# Fitting a minibinder to a DUF4170 surface

The binder covers a largely hydrophobic patch of β-strands, bordered by loops bearing polar and charged side chains, on the DUF4170 domain-containing protein from Roseivivax marinus. It is an 84-residue minibinder that meets this surface with its second and third helices and the loop between them.

Target sequence: MQDLHLVFGGELVTPERDEFKDPSDLHVVGVFPTREAGREAWAEWAQKTVDNAHMRYFLVPLGDRVGSGAASA

Starting binder: SREEARRLLAAFERLYRRFEQGPTEEDRIEFARLVFEVLEVMRAAGMKVPAPVEAYPPGPAGDDEPSKVFMRAAIPLLRRLLAQ

Structure prediction before any mutation:
């Protein structure tokens, strides 16, 4: 059973707000097949950018449409 | 392209307001679909986007804040792409 998660990040205007300085520089790390895989990617990039207090990464659950939403394409 | 970006922008603007007020299950399903669509627009615009894993969007999740953060980034990105 897939549990898709998006990992993305970028430089925030200020560490206290989730407003991105330049949306054209948004870093899409990827969409991962499980929460664990996504969490690992999220943690890796958060650590890679620890020296920049304005860089922030996010783990976004995308849900699973098995059953009810499969035909909505 | 420009038509796809314009449609996505309008959809995200509407959906963000719904998420602020409490999204329905249908809204979360739409969000997941729109994410895949905007990733393709970003890739077509030359941004580095890894190929996504082809899969069904998962069912509802408990925390909608990261979804709102994504939309706060996607909306201005789409606006900038449309302004070029």
């Amino acid at each position: 059973m897939q549990d898709l998660h998006l990992v993305f990040g970028g430089e925030l205007v200020t560490p206290e707000r989730d407003e991105f300085k330049d949306p054209s520089d948004l870093h899409v790390v990827g969409v991962f097949p499980t929460r664990e895989a996504g969490r690992e990617a999220w943690a890796e990039w958060a650590q890679k950018t620890v020296d920049n207090a304005h860089m922030r990464y996010f783990l976004v659950p995308l849900g699973d449409r098995v059953g009810s939403g499969a035909a909505s394409a | 392209s420009r038509e796809e970006a314009r449609r996505l922008l309008a959809a995200f603007e509407r959906l963000y307001r719904r998420f602020e007020q409490g999204p329905t299950e249908e809204d979360r399903i739409e969000f997941a679909r729109l994410v895949f669509e905007v990733l393709e627009v970003m890739r077509a615009a030359g941004m580095k986007v890894p190929a996504p894993v082809e899969a069904y969007p998962p069912g509802p999740a408990g925390d909608d804040e990261p979804s709102k953060v994504f939309m706060r980034a996607a909306i201005p990105l789409l606006r900038r792409l449309l302004a070029q």

All structures here are models, and the effects on binding are computed estimates that no experiment has tested. Each trial is compared with the template, the best design so far. Residues belong to the binder unless identified as the target's.

## Trial 1

What does P57K do in the connecting loop?

Prediction: Predicted binding is greatly improved. P57 grazes target L62 and R65, whereas K57 finds no stable partner in this model. The binder shifts, bringing V35, P50 and Y56 against target L6, G30 and L4, respectively, while F31 leaves target V60 and P52 leaves target V31. Removing proline's backbone constraint may let the loop settle better. P57K enters the template.

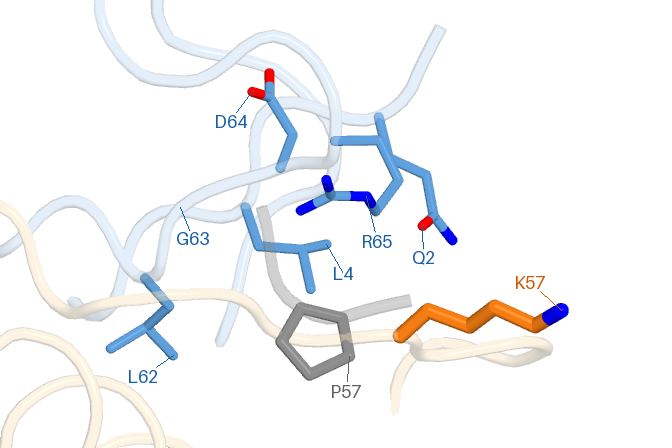
P57K near target L62, D64 and R65, with the old side chain gray, the new one orange and target residues blue. These views use one predicted model apiece and draw its polar contacts as dashes; some don't hold up in repeat predictions, and the text doesn't count them.

## Trial 2

How does L77F, in helix 3, fare?

Prediction: The predicted effect is strongly negative. L77 rests against target P23 and L26, but F77 keeps only the proline contact. Despite some new packing elsewhere, V35 and F36 lose target L6 and L4, and G59 loses its backbone hydrogen bond to target L62. In this template, the ring may disturb how the binder sits. Leucine stays.

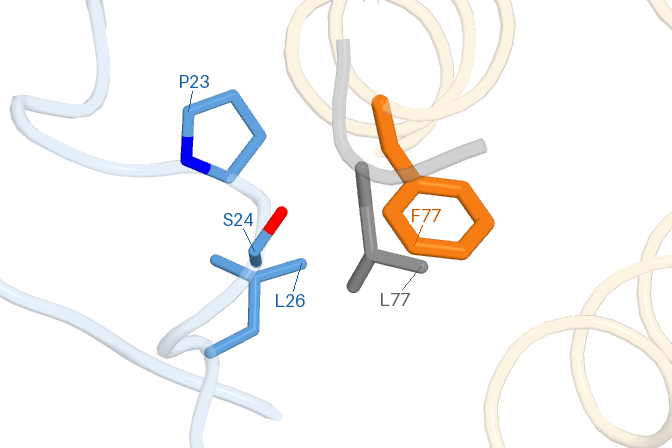
L77F beside target P23, S24 and L26.

## Trial 3

What follows from combining F36R, P60E and L77E?

Prediction: Predicted binding is sharply reduced, and the template stands. The variant cannot be placed reliably, so its contacts are unknown. In the template, F36 covers target L4 and V31, P60 bonds to the backbone of target G63, and L77 meets target P23 and L26. Charge at the hydrophobic sites is plausibly costly, though this trial isolates no change.

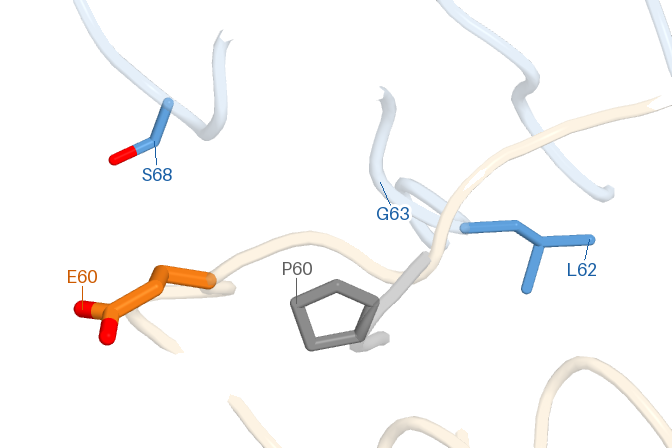
P60E near target L62, G63 and S68, with the variant laid onto the earlier pose.

## Trial 4

What happens with A73P in helix 3?

Prediction: Predicted binding is reduced. Proline keeps alanine's contacts with target F20 and L26 and adds target P23. However, R80 loses its salt bridge to target D22, and P50 leaves target V28. Proline lacks a backbone hydrogen-bond donor and may bend the helix unfavorably in this setting. The template keeps alanine.

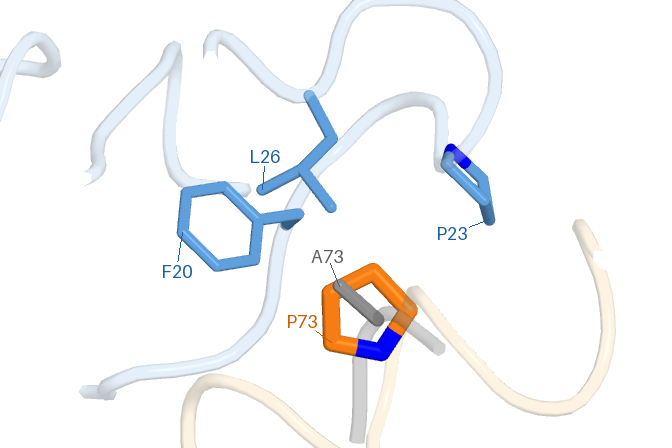
A73P among target F20, P23 and L26.

## Trial 5

What does the loop change P60E do alone?

Prediction: It has a large negative predicted effect and is dropped. P60 forms a backbone hydrogen bond with target G63, while E60 holds no lasting contact. The binder shifts, and G59 and G62 lose their backbone bonds to target L62 and P61. This proline probably shapes the loop for pairing with the target's strand.

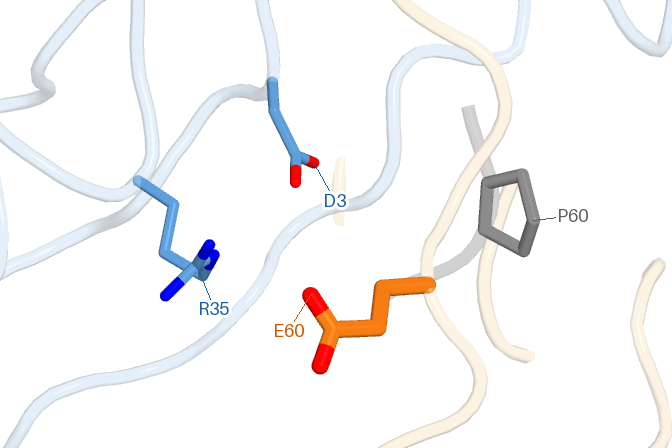
P60E with target D3 and R35, the old binder laid onto the new pose.

## Trial 6

How does helix 3 respond to P66N, V69I and A73P?

Prediction: Predicted binding is improved. N66 retains proline's contact with target F58, gives up target V60 and hydrogen-bonds to the backbone of target L59. The larger I69 meets the same partners as valine: target F8, D18, F20 and F58. P73 again adds target P23, on which L77 loses its hold.

Since A73P alone is unfavorable, the new bond or fuller packing may offset its cost or help accommodate it. All three changes enter the template.

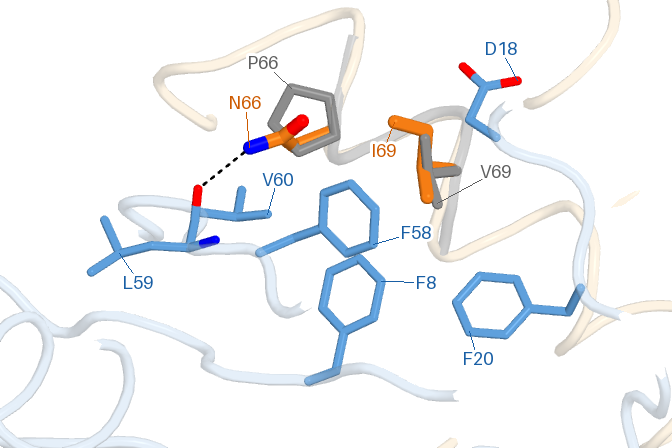
V69I and P66N with target F8, D18, F20, F58, L59 and V60.

## Trial 7

What comes of E54P, S67A and L77F together?

Prediction: Predicted binding is essentially unchanged, so the template stays. Loop position 54 has no stable partner either way. In helix 3, position 67 still only brushes target V60, and position 77 target P23 and S24. Such marginal positions seem to have little to lose.

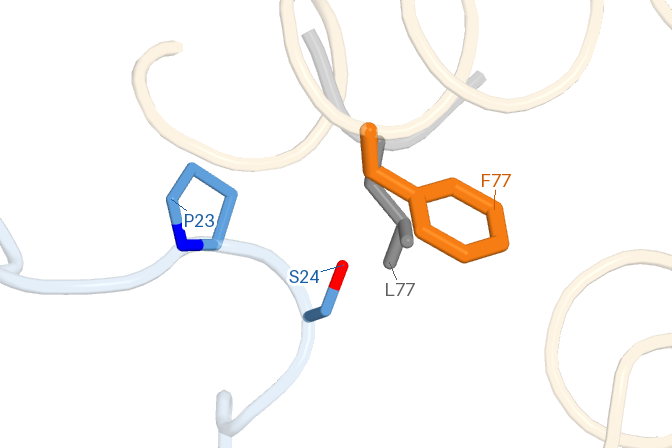
L77F next to target P23 and S24.

## Trial 8

How do P50L, F70Y and P76K affect the design?

Prediction: The predicted effect is strongly negative, and none is kept. No dependable complex emerges. Originally, P50 lies on target V29 and G30, F70 on target L6 and F8, and P76 on target P23. Burying tyrosine's hydroxyl could be costly, as could replacing either proline, but the causes cannot be separated.

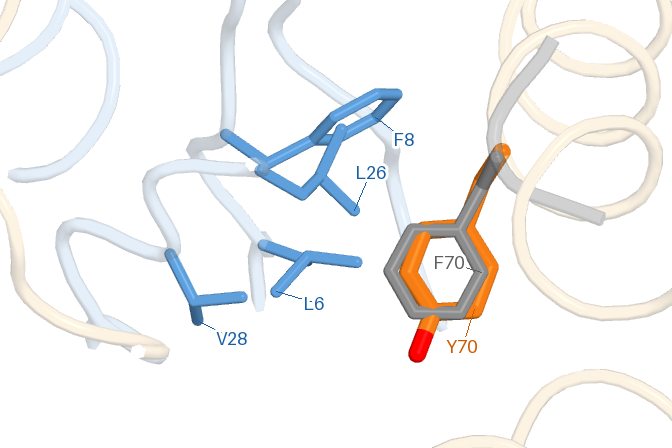
F70Y with target L6, F8, L26 and V28.

## Trial 9

What results from K48N, P73M and L77F?

Prediction: Predicted binding is greatly reduced. Loop position 48 skims target V28 before and after. M73 keeps target F20 and L26 but leaves target P23, reaching instead to target F8, G9 and G10. Position 77 loses even its faint contacts. Methionine's length may displace helix 3, although its role is not isolated. The set is discarded.

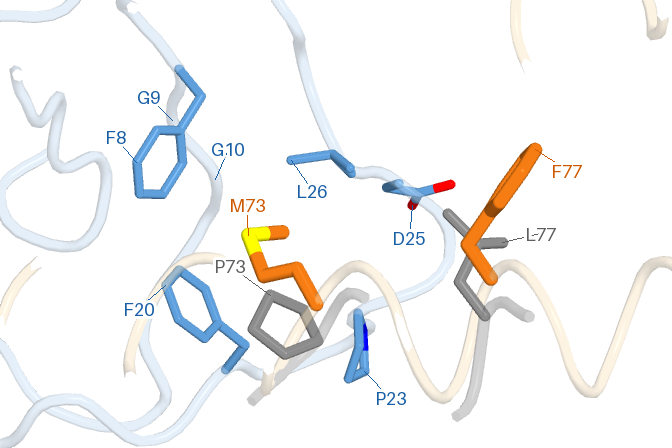
P73M and L77F near target F8, G9, G10, F20, P23 and L26.

## Trial 10

What is the effect of A32P, M47E and L77F?

Prediction: A large reduction in predicted binding leaves the template in place. Beforehand, A32 sits against target L62, while M47 and L77 make only glancing contacts. The variant's placement is too uncertain to interpret. Proline could distort helix 2, and glutamate may suit nearby target L26 poorly.

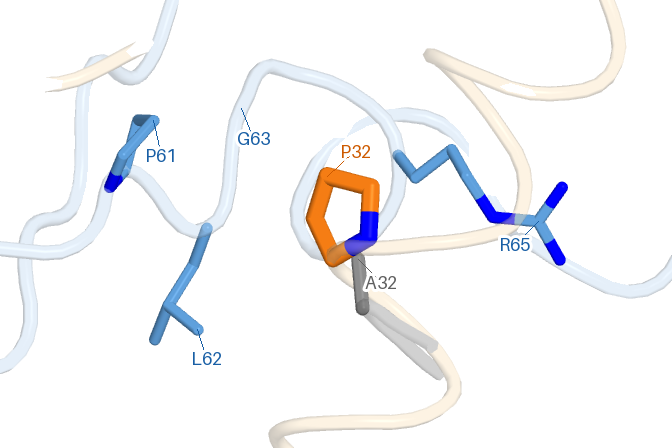
A32P beside target P61, L62, G63 and R65.

## Trial 11

How does L77F alone behave on the present template?

Prediction: The predicted effect is about neutral, and leucine remains. L77 lightly touches target P23 and S24, and F77 just brushes the former. In trial 2, phenylalanine replaces a well-packed leucine. Here that packing is already absent, which probably explains why the same change is tolerated.

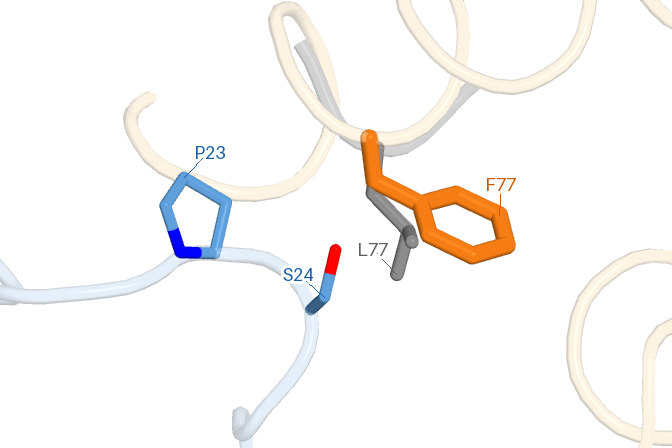
L77F alongside target P23 and S24.

## Trial 12

What does I69F do in helix 3?

Prediction: Predicted binding is reduced. I69 fits among target F8, D18, F20 and F58. The ring loses target F20, and V35 separates from target L62. A compact branched side chain appears to suit this aromatic cluster better than another ring, and isoleucine is retained.

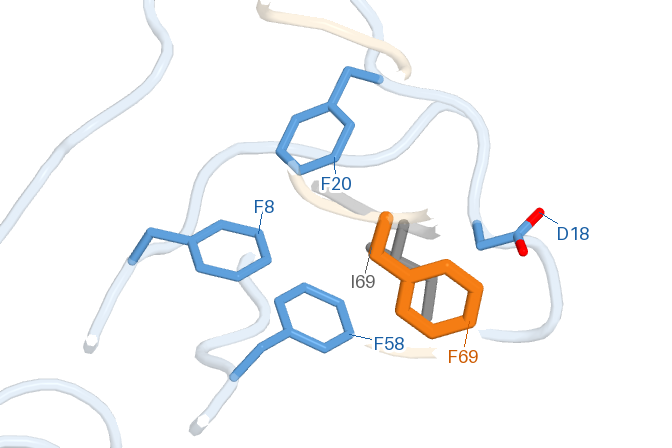
I69F among target F8, D18, F20 and F58.

## Trial 13

How does the combination L39F, V53D and N66W fare?

Prediction: Its predicted effect is strongly negative. In helix 2, F39 adds target L6 and V31 to leucine's contact with target V28. D53 loses valine's packing against target R65 and forms no salt bridge in return. W66 lies on target L59 and V60, giving up target F58 and asparagine's hydrogen bond. The added bulk apparently cannot repay these losses, and may itself crowd the interface. None is adopted.

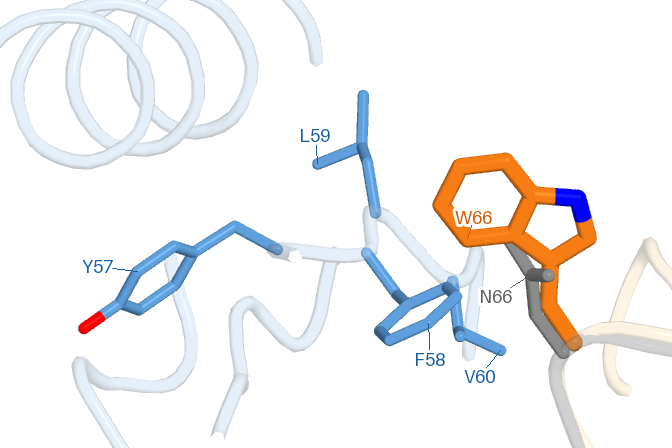
N66W with target Y57, F58, L59 and V60.

## Trial 14

What happens with V35W, G62Y and P73M?

Prediction: Predicted binding is much reduced, and the variant, which has no reliable placement, is set aside. In the template, V35 contacts target L6 and L62, G62 bonds to the backbone of target P61, and P73 meets target F20, P23 and L26. Every replacement is larger, so crowding is a reasonable guess.

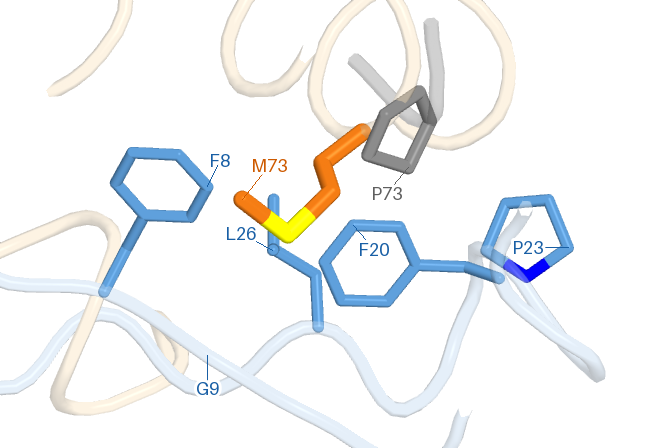
P73M near target F8, F20, P23 and L26, with the variant laid onto the earlier pose.

## Trial 15

What follows from E3A, K57P and P73A?

Prediction: The predicted effect is large and negative. Position 3, in helix 1, has no stable target contact either way. In this template, K57 bonds backbone to backbone with target D64 and leans on target V66. Proline loses both interactions, A73 loses target P23, and the binder shifts. This agrees with trial 1 in disfavoring proline at 57, though the other changes may contribute. The template holds.

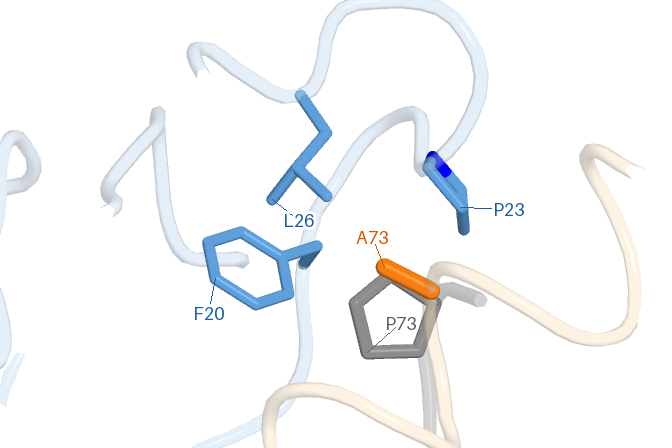
P73A beside target F20, P23 and L26.

## Trial 16

How do L39M, A55Y and I69F work together?

Prediction: They reduce predicted binding and are not kept. M39 adds target V31, and F69 adds target L12. Position 55 trades faint contacts around target V66 for one with target A71. Meanwhile, V35 and F36 both leave target L62. The V35 loss echoes trial 12, suggesting that a ring at 69 unsettles helix 2.

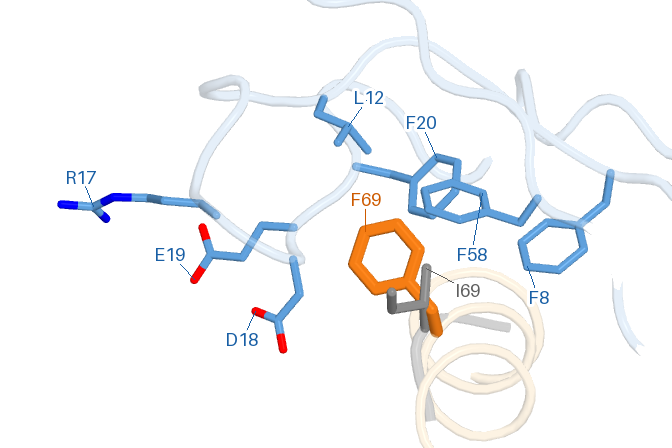
I69F with target F8, L12, D18, F20 and F58.

## Trial 17

What does A55S do in the loop?

Prediction: Predicted binding stays about the same. Alanine only skims target R65, V66 and G67, and serine has no persistent partner. Neither small side chain seems to contribute much, and the template keeps alanine.

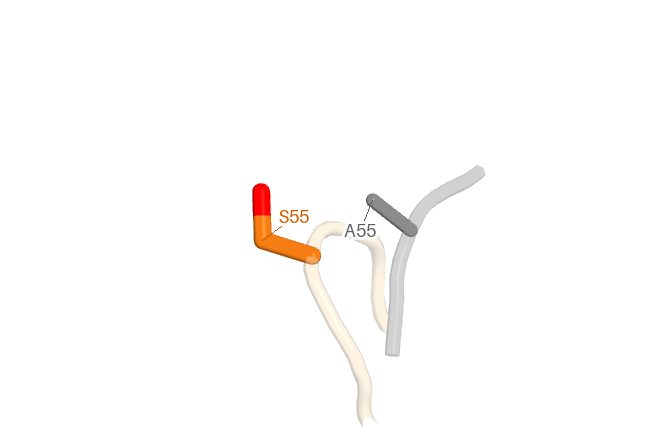
A55S, with the old binder laid onto the new pose and no target residue close enough to draw.

## Trial 18

What comes of R72W, L77I and R80H in helix 3?

Prediction: The predicted effect is roughly neutral. R72 grazes target D18, whereas W72 rests on target E19 and F20. I77 turns leucine's light touch into packing against target P23 and L26, but H80 loses arginine's hydrogen bond to target S24. These effects may cancel, or each may be small. The template is retained.

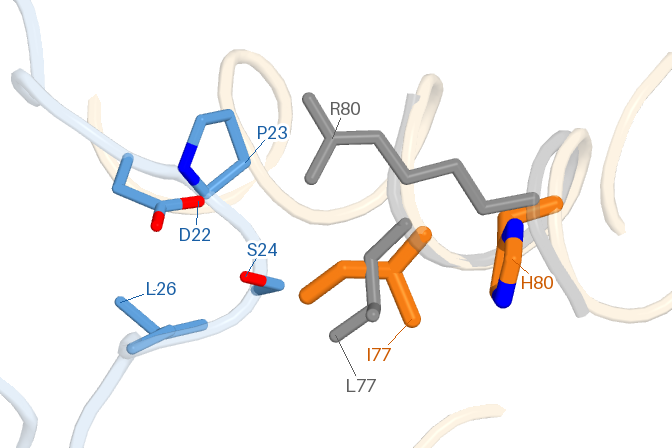
L77I and R80H near target D22, P23, S24 and L26.

## Trial 19

How does L77I fare alone?

Prediction: Predicted binding is effectively unchanged, and leucine stays. Isoleucine again replaces glancing contacts with packing on target P23 and L26, while V35 loses target L62. A closer fit at this edge may be offset elsewhere.

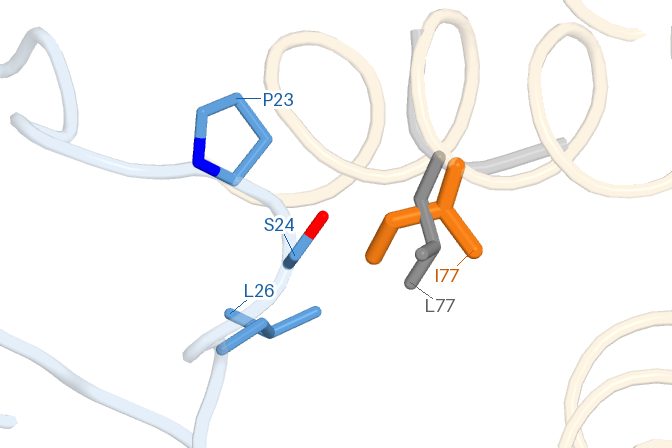
L77I against target P23, S24 and L26.

## The resulting design

The best design comes from trial 6 and carries P57K, P66N, V69I and A73P. Its predicted binding is greatly improved over the start, and its interface is modeled with confidence.

Final binder: SREEARRLLAAFERLYRRFEQGPTEEDRIEFARLVFEVLEVMRAAGMKVPAPVEAYKPGPAGDDENSKIFMRPAIPLLRRLLAQ

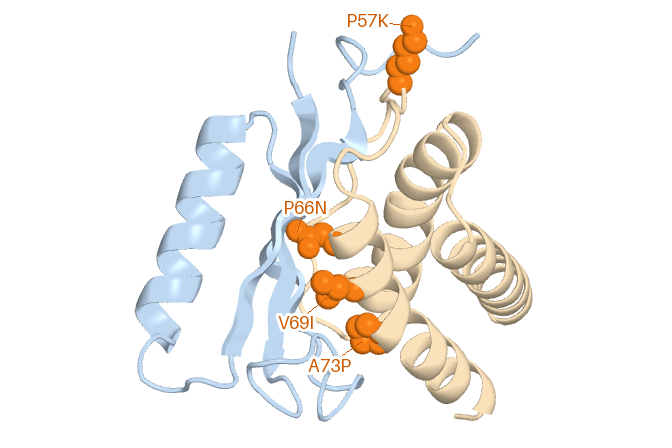
The whole final complex, with the target pale blue, the binder pale orange and side chains that differ from the start as orange spheres.

## What this target wants

The predictions favor closely fitted hydrophobic side chains over the strands. F31, A32, V35 and F36 gather around target L62, L39 and V49 cover target V28, and F70 meets target L6 and F8. At 69, branched isoleucine suits the target's aromatic cluster better than phenylalanine. It is favored as a set with N66, which bonds to the backbone of target L59, and compact P73, which is unfavorable when introduced alone.

In the loop, the models favor backbone pairing with target P61, L62 and D64 through G62, G59 and K57. Proline is preferred to glutamate at 60, but lysine to proline at 57.

Peripheral positions 54, 55 and 67 tolerate some substitutions without predicted gain, as does 77 once it is loosely packed. The combined changes suggest avoiding charge on hydrophobic contacts, proline within helix 2, and bulky replacements at 35, 62, 66 and 73, although none of these is tested alone.